Design review of a minibinder against ribosome-binding factor A

The target was ribosome-binding factor A from Oscillospiraceae, a bacterial protein that helps the small ribosomal subunit mature.

Target sequence: MASHKAGRMSEDIRRIISGKMADLKDPRINGGEFLTVVRCDVARDGSFCKVYISSFRGLEEAKKAVKGFESATGYLKREISNVLGLKKCPELKFVADDSIEHSAAITKKLRELVKDERSEDEEGAEESAED

Starting binder, 82 residues in four helices: SLAAIRRILREEYRRAGLDPERDAALISVSARAIRELLPRMPPRRVAEVLVERLAEADSPEGKLRVLRHFVHWAMAQARRNQ

Backbone model:
Amino acid sequence: MASHKAGRMSEDIRRIISGKMADLKDPRINGGEFLTVVRCDVARDGSFCKVYISSFRGLEEAKKAVKGFESATGYLKREISNVLGLKKCPELKFVADDSIEHSAAITKKLRELVKDERSEDEEGAEESAED
Amino acid sequence: SLAAIRRILREEYRRAGLDPERDAALISVSARAIRELLPRMPPRRVAEVLVERLAEADSPEGKLRVLRHFVHWAMAQARRNQ
Repeated sequence: MASHKAGRMSEDIRRIISGKMADLKDPRINGGEFLTVVRCDVARDGSFCKVYISSFRGLEEAKKAVKGFESATGYLKREISNVLGLKKCPELKFVADDSIEHSAAITKKLRELVKDERSEDEEGAEESAED
Repeated sequence: SLAAIRRILREEYRRAGLDPERDAALISVSARAIRELLPRMPPRRVAEVLVERLAEADSPEGKLRVLRHFVHWAMAQARRNQ
């Protein structure tokens, strides 16, 4: 019950930061091109929230992005408080992350994209016939 | 289109000094991911960054790790654009 409530707040903050990232002009963020807010972890007492930032360009780019997010903390805290109606936003602690592979959703999507015997030739031929 | 994206990936592969025939299956999966998850992004820009990462991973296991990372990022991008 307590973890469900913190889990919902963590997901809400993740979505807000992901959406507001597009507005950040800092060159280390550049609107979030190739960046992902992987997850957020709100502490049990609500005092802080760890925000995990990943970059498809690599860990060093994620570290640069973290510095950009740190400089935007005031803006992001205000946006989070406004959207969620909070009187006091948790402190934001940004962390560079390179551990992405363990989502069941990613595994499932990858399996859907990988095709054995039906993918290339049969689908291609039928698609071109329609066009 | 899928064919156009596959062609772009093969071009970037060669530009990076990689053999697209050796990794034909990986290229096909990547092209499907770009078409399905990133329809509003310029495919050449996406392909360029993806192939750069693939060139850094010189083992089959490393390339699979890059592909997983790519799919995760692409899924996150698809959600941002909804």

The site combined an aromatic loop patch, target Phe34 and Phe56 flanked by Glu33 and Arg57, with a helical face bearing target Ile106, Lys109, Leu110 and Leu113. Binder helices 3 and 4 covered the loops, while helices 2 and 4 met the helical face. All structures and outcomes described here were computed, and none was verified by measurement. Each variant was built on, and compared with, the best design up to that point, called the parent.

The first variant combined Ala33Ile in helix 2 with Trp73Phe in helix 4, and I'd call it a big winner for predicted binding. Binder Ala33 had only grazed target Leu113, whereas isoleucine settled against it. Binder Phe73 kept tryptophan's contacts with target Phe34 and Phe56, and binder Met41 now reached target Phe34 too. Better hydrophobic fit at either position could explain the gain. Both replacements were carried forward.

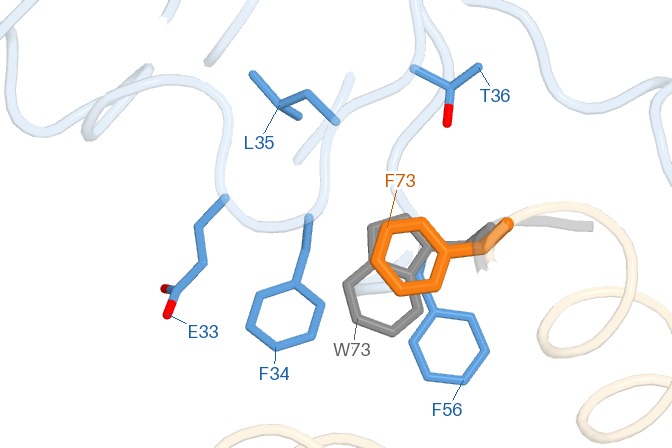
Trp73Phe beside target Phe34 and Phe56, with the old side chain in gray, the new one in orange and target residues in blue. Dashes in these pictures mark polar contacts in a single prediction; some don't hold up in repeat predictions, and the text doesn't count them.

Put simply, Val49Phe and Glu52Asn, both in helix 3, were predicted to make the binder stick far less tightly. Binder Val49 had nestled against target Phe34, Phe56 and Arg57, while binder Glu52 only brushed that arginine. The variant could not be placed reliably on the target, so crowding by the larger ring was only a plausible explanation. The parent stayed.

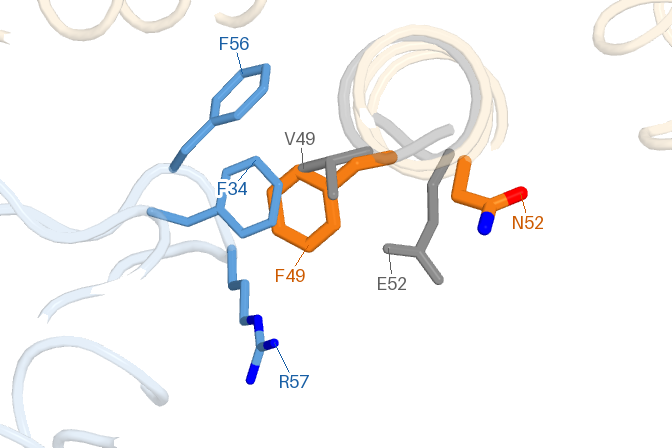
Val49Phe and Glu52Asn with target Phe34, Phe56 and Arg57.

With Arg6Lys in helix 1 and His69Trp in helix 4, the modelled binder held the target much less firmly. Lysine lost the arginine's salt bridges to target Glu120 and Glu127. Tryptophan kept histidine's hydrogen bond to the target Ser55 backbone and its contact with Ile100, but exchanged target Phe56 for Ser54 and Asp98. Binder Val66 also left target Phe56. Lost charge pairing or disturbed packing could have been responsible, and neither replacement was kept.

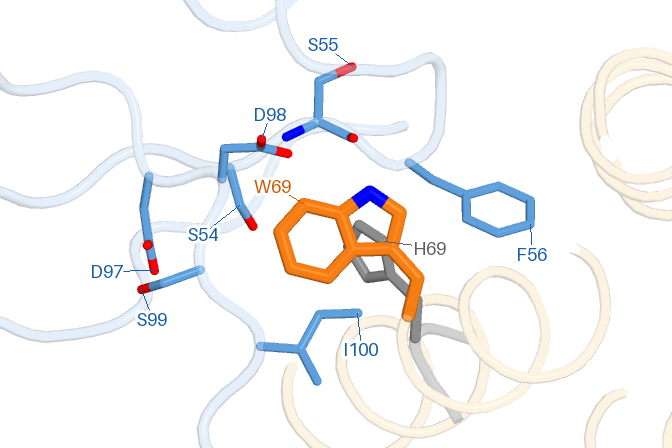
His69Trp among target Ser54, Ser55, Phe56, Asp98 and Ile100.

Relative to the parent, Arg32Ala in helix 2 and Ala76Ile in helix 4 made the computed interaction far weaker. Binder Arg32 had lain against target Asp116 and paired with Glu120, which a short, uncharged alanine could not do. Binder position 76 touched target Thr36 before and after. The missing salt bridge was a likely cost, though binder Val66 again lost target Phe56. The pair was dropped.

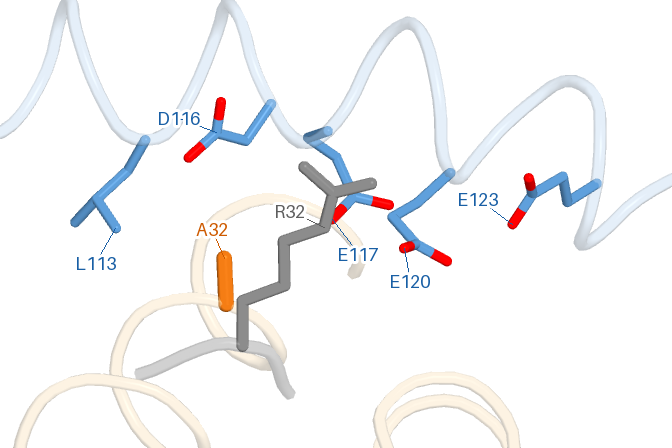
Arg32Ala opposite target Leu113, Asp116, Glu117 and Glu120.

The variant carrying Leu67Val and Met75Val, both in helix 4, was predicted to perform on par with the parent. Binder Val67 still reached target Leu110. Shortening binder Met75 removed its packing against target Ile106 and Lys109, and binder Ala76 left target Thr36, suggesting that these contacts were dispensable here. The parent was retained.

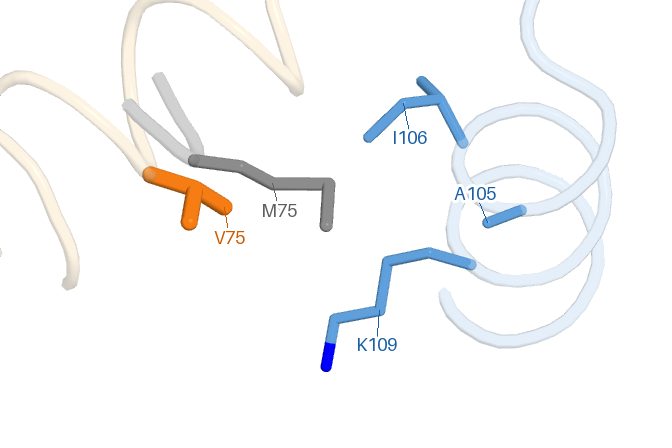
Met75Val near target Ala105, Ile106 and Lys109.

I'd call Leu50Arg in helix 3, together with Phe70His in helix 4, a heavy loser for predicted binding. Both original side chains had rested against target Phe56, and the variant yielded no trustworthy arrangement of the complex. Charged or polar groups probably made poor neighbours for that hydrophobic ring, although the two effects could not be separated. Neither went forward.

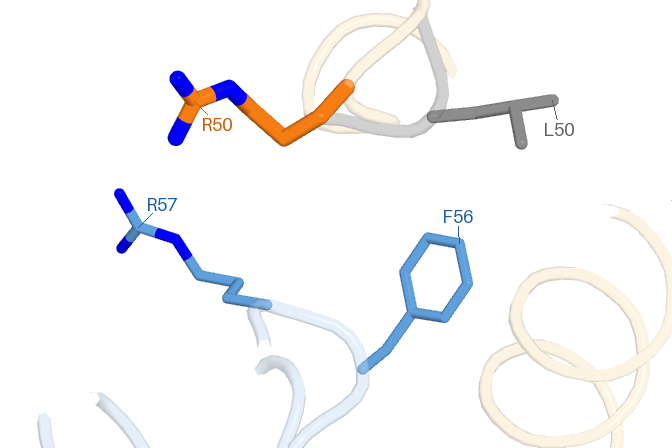
Leu50Arg near target Phe56 and Arg57, with the variant superimposed on the parent's pose.

In short, Arg53Leu in helix 3 and His69Arg in helix 4 left the modelled binder sticking about as tightly as before. Leucine preserved packing against target Phe56 and Arg57 but could not hydrogen bond to the Phe56 backbone. Binder Arg69 supplied that bond instead, touching target Phe56 and Gly58 while giving up Ser55 and Ile100. One replacement may thus have compensated for the other. The parent was unchanged.

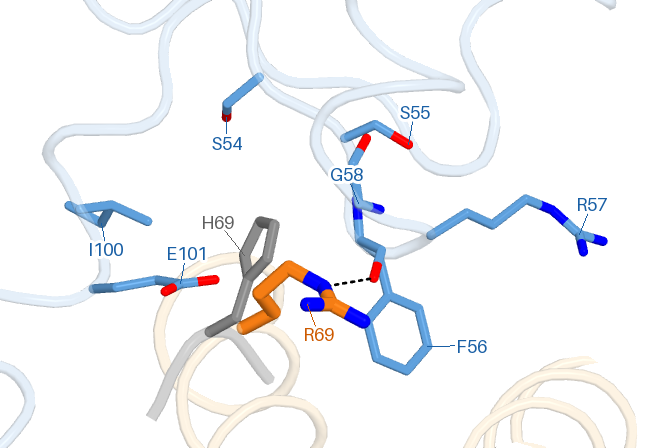
His69Arg with target Ser55, Phe56, Gly58 and Ile100.

With Arg53Ser and His69Val at those same positions, the binder was expected to hold the target far less firmly. The original residues had hydrogen bonded to the target backbone at Phe56 and Ser55, respectively, and both had leaned on Phe56. No dependable complex emerged, but serine and valine were probably too short to take over these roles. Both were set aside.

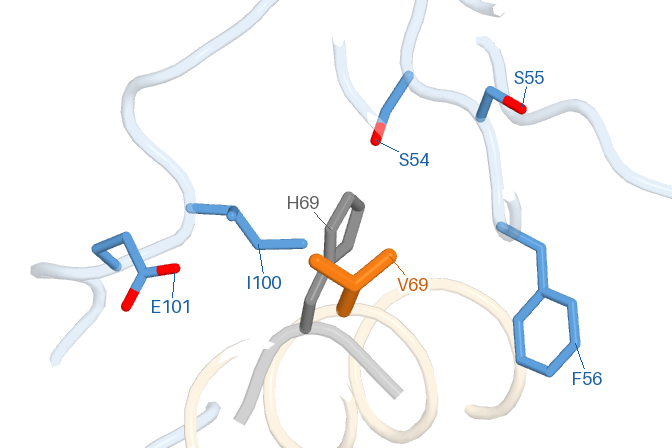
His69Val beside target Ser55, Phe56 and Ile100.

Compared with the parent, Ala3Glu in helix 1 plus His72Tyr and Phe73Pro in helix 4 made the predicted interaction much weaker. Binder position 3 made no lasting contact either way. Tyrosine gained a hydrogen bond to target Asp97, while proline traded target Phe34 for Thr36. The binder shifted, and its Leu50 and Arg53 no longer packed against target Phe56. Proline, which lacks a backbone amide hydrogen, may have distorted the helix. The parent stood.

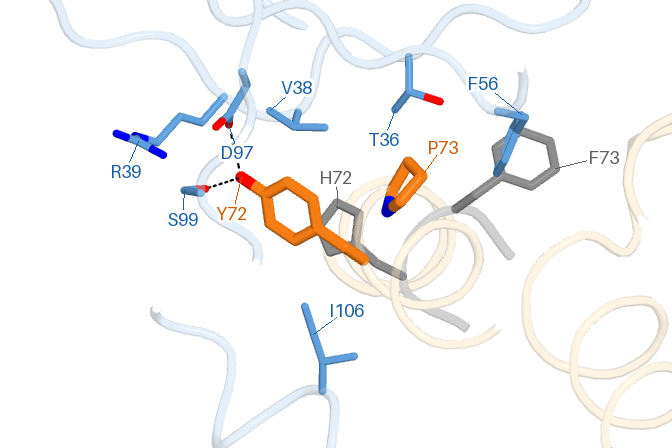
His72Tyr and Phe73Pro with target Thr36, Val38, Phe56, Asp97 and Ile106.

The variant with Leu37Phe in helix 2 and His69Phe in helix 4 performed worse than the parent in the predictions. Binder position 37 still met target Lys109. Binder Phe69 retained packing against target Phe56 and Ile100, but its ring had no polar group to bond with the target Ser55 backbone. That loss may have contributed, and the pair was not kept.

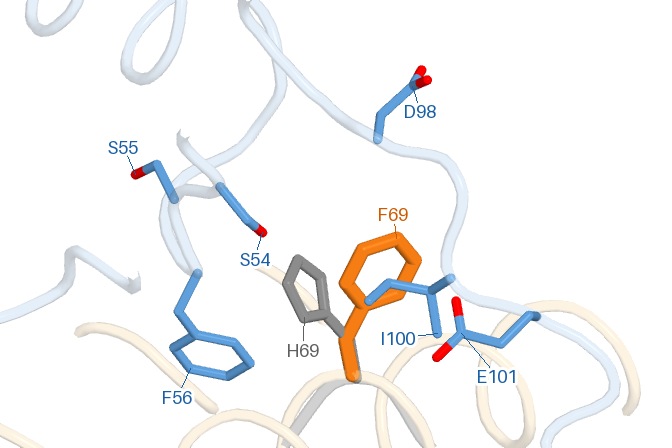
His69Phe next to target Ser55, Phe56 and Ile100.

I'd call Glu36Ala in helix 2, with Arg68Lys and Phe70Asp in helix 4, a loser by a wide margin for computed binding. Alanine removed a salt bridge to target Lys109, and lysine swapped a hydrogen bond to the target Glu101 backbone for contact with Ile106. Aspartate put a negative charge against target Phe56 where an aromatic ring had been, a plausible penalty. Packing also rearranged, with binder Ile33 leaving target Leu113. All three were discarded.

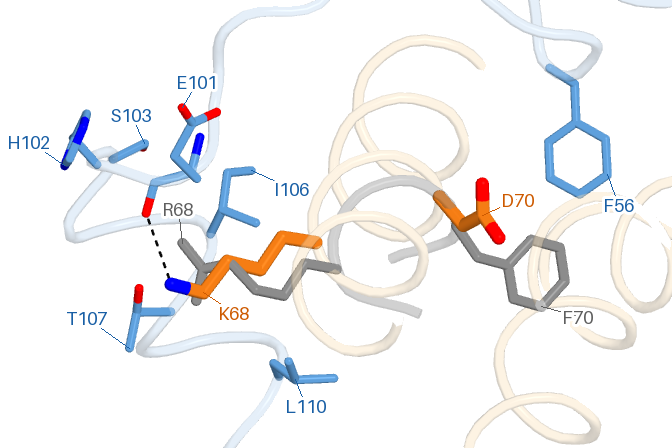
Arg68Lys and Phe70Asp with target Phe56, Glu101 and Ile106.

Put simply, Ala25Met and Ser28Arg, both in helix 2, were predicted to make the binder stick more tightly. Both original residues had scarcely reached target Glu117. Binder Arg28 now lay along it and formed salt bridges with target Glu117 and Asp121, whereas methionine only skimmed target Glu117 and Arg118. A long, positive side chain facing this acidic stretch seemed the likelier cause, though it was not tested alone. This variant became the parent.

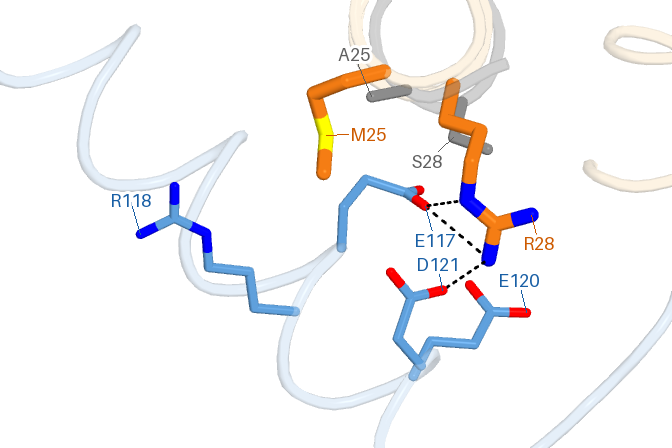
Ser28Arg and Ala25Met facing target Glu117, Arg118 and Asp121.

With Arg10Glu in helix 1 and Arg45Glu in helix 3, the modelled binder held the target about as firmly. Binder position 10 had no stable contact. Binder Glu45 still touched target Phe34, but a salt bridge to target Glu33 became a meeting of like charges, and binder Glu52 lost its pairing with target Arg57. Removing the repulsion between binder Arg45 and target Arg57 may have offset these costs. The parent remained.

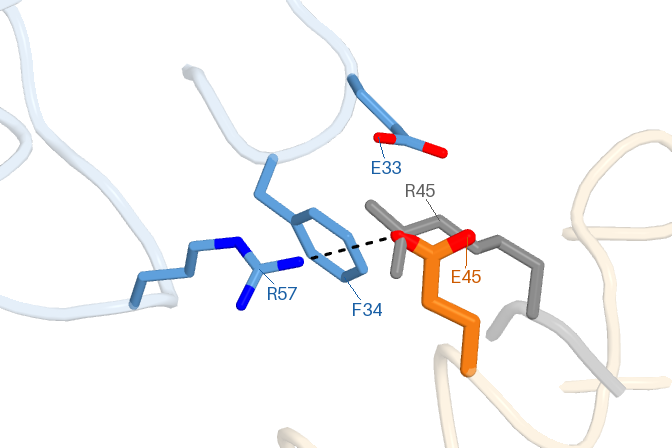
Arg45Glu with target Glu33, Phe34 and Arg57.

Relative to the parent, Arg53Ala in helix 3 and Phe73Ala in helix 4 made the expected interaction far weaker. Binder Arg53 had engaged target Phe56 and Arg57, and binder Phe73 had spanned target Phe34 and Phe56. The variant's placement was uncertain, but trimming both to methyl groups probably left the aromatic patch poorly covered. Neither was adopted.

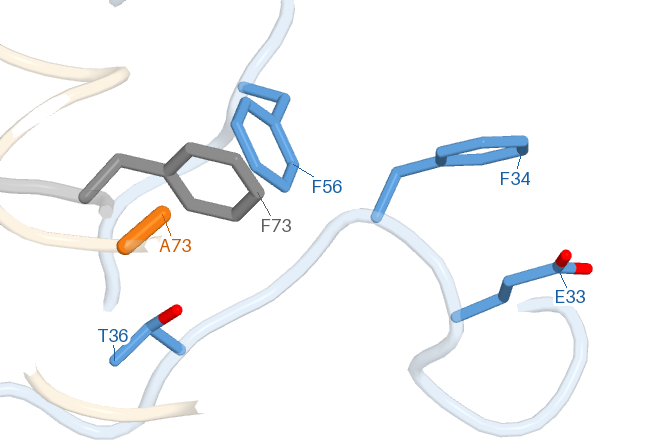
Phe73Ala beside target Phe34 and Phe56.

The variant pairing Arg32Gly in helix 2 with Val49Lys in helix 3 was computed to perform far worse than the parent. It gave no reliable binding geometry. Glycine removed the side chain that had paired with target Glu117 and Glu120 and may have loosened the helix. Lysine brought length and charge to where valine had met target Phe34, Phe56 and Arg57. Either could have hurt, and both were dropped.

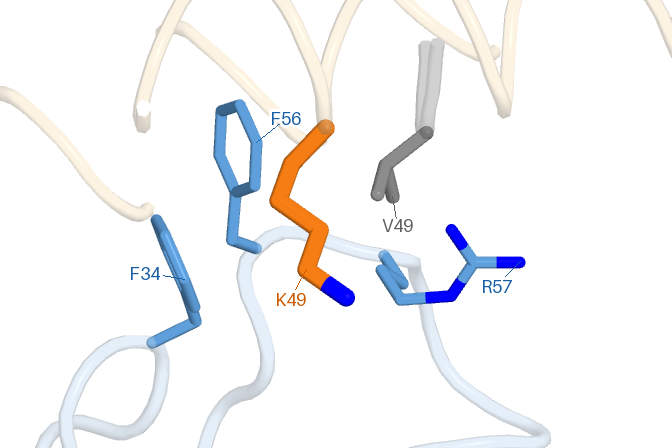
Val49Lys among target Phe34, Phe56 and Arg57.

I'd call Arg32His in helix 2 with Arg53Tyr in helix 3 a big loser for predicted binding. Histidine made hydrogen bonds to target Glu117 and Glu120 in place of salt bridges. Tyrosine stayed against target Phe56 and Arg57 but lost the bond to the Phe56 backbone. New hydrogen bonds from binder Arg68 and His72 apparently did not compensate, and the parent was kept.

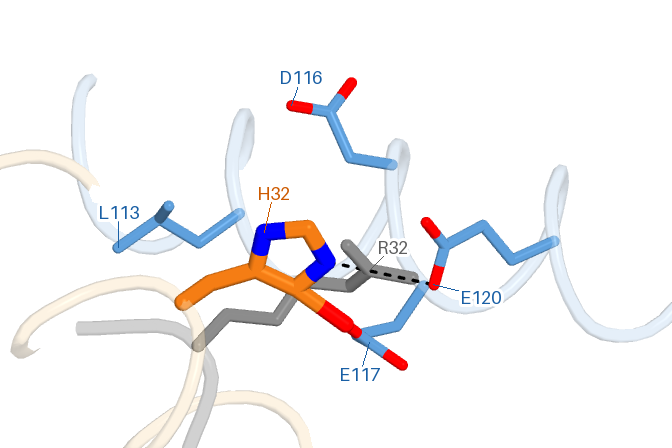
Arg32His opposite target Asp116, Glu117 and Glu120.

In plain terms, Arg7Gly in helix 1 and Arg45Phe in helix 3 made the modelled binder stick much less tightly. Binder position 7 had no persistent contact. Phenylalanine kept target Phe34 but lost the salt bridge to Glu33, while binder Glu36 and Glu52 lost theirs to target Lys109 and Arg57. These contacts did not readily explain so large a drop; glycine may have destabilized helix 1. Neither replacement was retained.

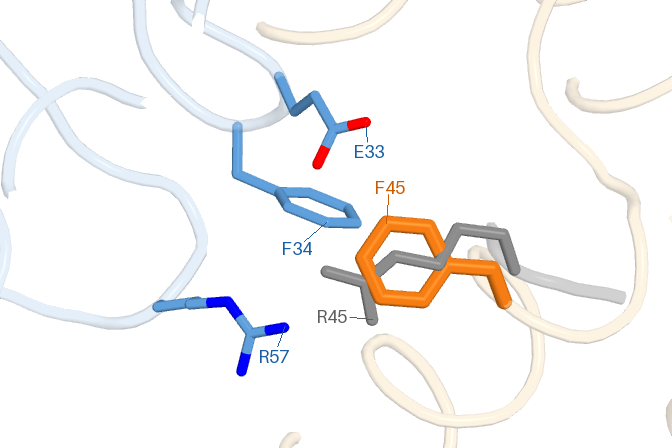
Arg45Phe near target Glu33, Phe34 and Arg57.

With Arg53Tyr in helix 3 and Arg79Tyr in helix 4, the binder was predicted to hold the target far less firmly. Binder Tyr53 left target Phe56 and hydrogen bonded to Arg57, and binder Val66 and His69 also came away from that ring. Binder Tyr79 gave up a salt bridge to target Glu11 and hardly met Arg14. Uncovering target Phe56 was a plausible cost, and the parent stayed.

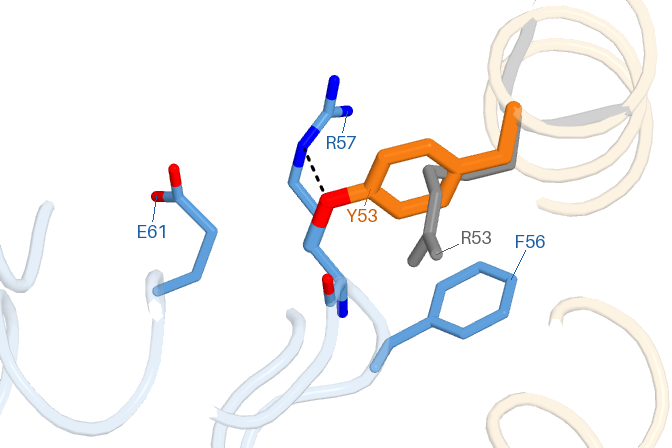
Arg53Tyr with target Phe56, Arg57 and Glu61, with the parent superimposed on the variant's pose.

Relative to the parent, Glu36Asp in helix 2 with Arg45Thr and Glu52Arg in helix 3 made the predicted interaction stronger. The contacts did not explain why, since the replacements removed salt bridges to target Lys109, Glu33 and Arg57, respectively. Threonine still touched target Phe34 and took a positive charge away from target Arg57, but binder Arg52 put another beside it. All three were carried forward.

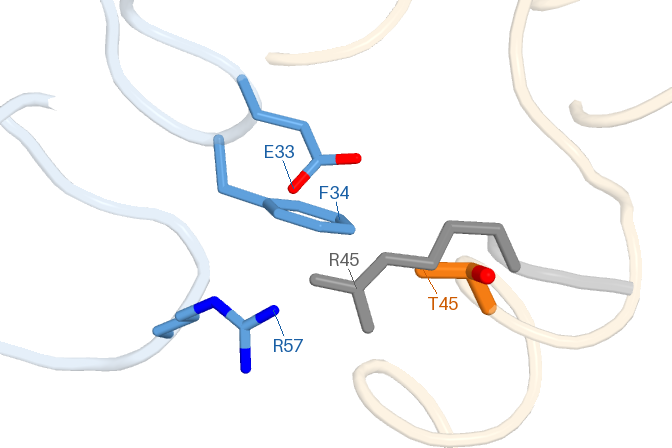
Arg45Thr beside target Glu33, Phe34 and Arg57.

That variant was the best overall, with predicted binding far better than that of the starting design. It carried Ala25Met, Ser28Arg, Ala33Ile, Glu36Asp, Arg45Thr, Glu52Arg and Trp73Phe.

Final binder: SLAAIRRILREEYRRAGLDPERDAMLIRVSARIIRDLLPRMPPRTVAEVLVRRLAEADSPEGKLRVLRHFVHFAMAQARRNQ

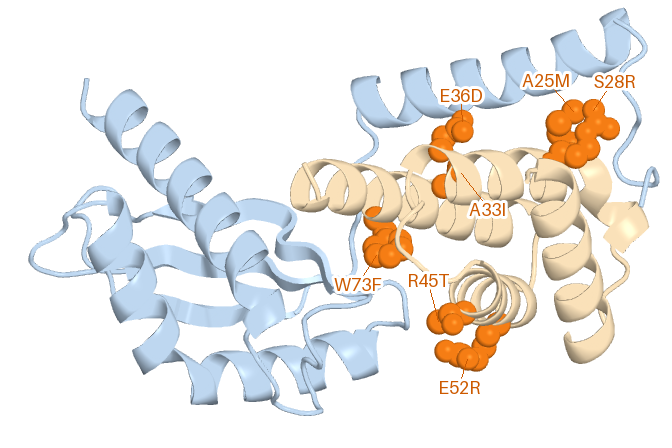
The whole final complex, with the target in pale blue, the binder in pale orange and side chains that differ from the start as orange spheres.

Because replacements always came in groups, the preferences at single positions remained inferences. The predictions favored hydrophobic cover for target Phe34 and Phe56, supplied by a compact valine at binder position 49, leucine at 50 and phenylalanines at 70 and 73. They also favored a hydrogen bond to the neighbouring target backbone from binder position 53 or 69. Arginine with histidine served there, and leucine with arginine did about as well.

Along the target helix, the predictions favored nonpolar binder residues at 29, 33, 67 and 71 against target Leu110 and Leu113, and arginines at binder positions 6, 28 and 32 facing target Glu117, Glu120 and Asp121. Salt bridges from binder positions 36, 45 and 52 appeared dispensable, as did the reach of binder Met75. The binder changes to avoid, judging by the combinations that fared poorly, were bulk or charge at 49, polar groups at 50 and 70, small residues or tyrosine at 53, valine or larger aromatic rings at 69, alanine or proline at 73, and loss of the arginine at 32.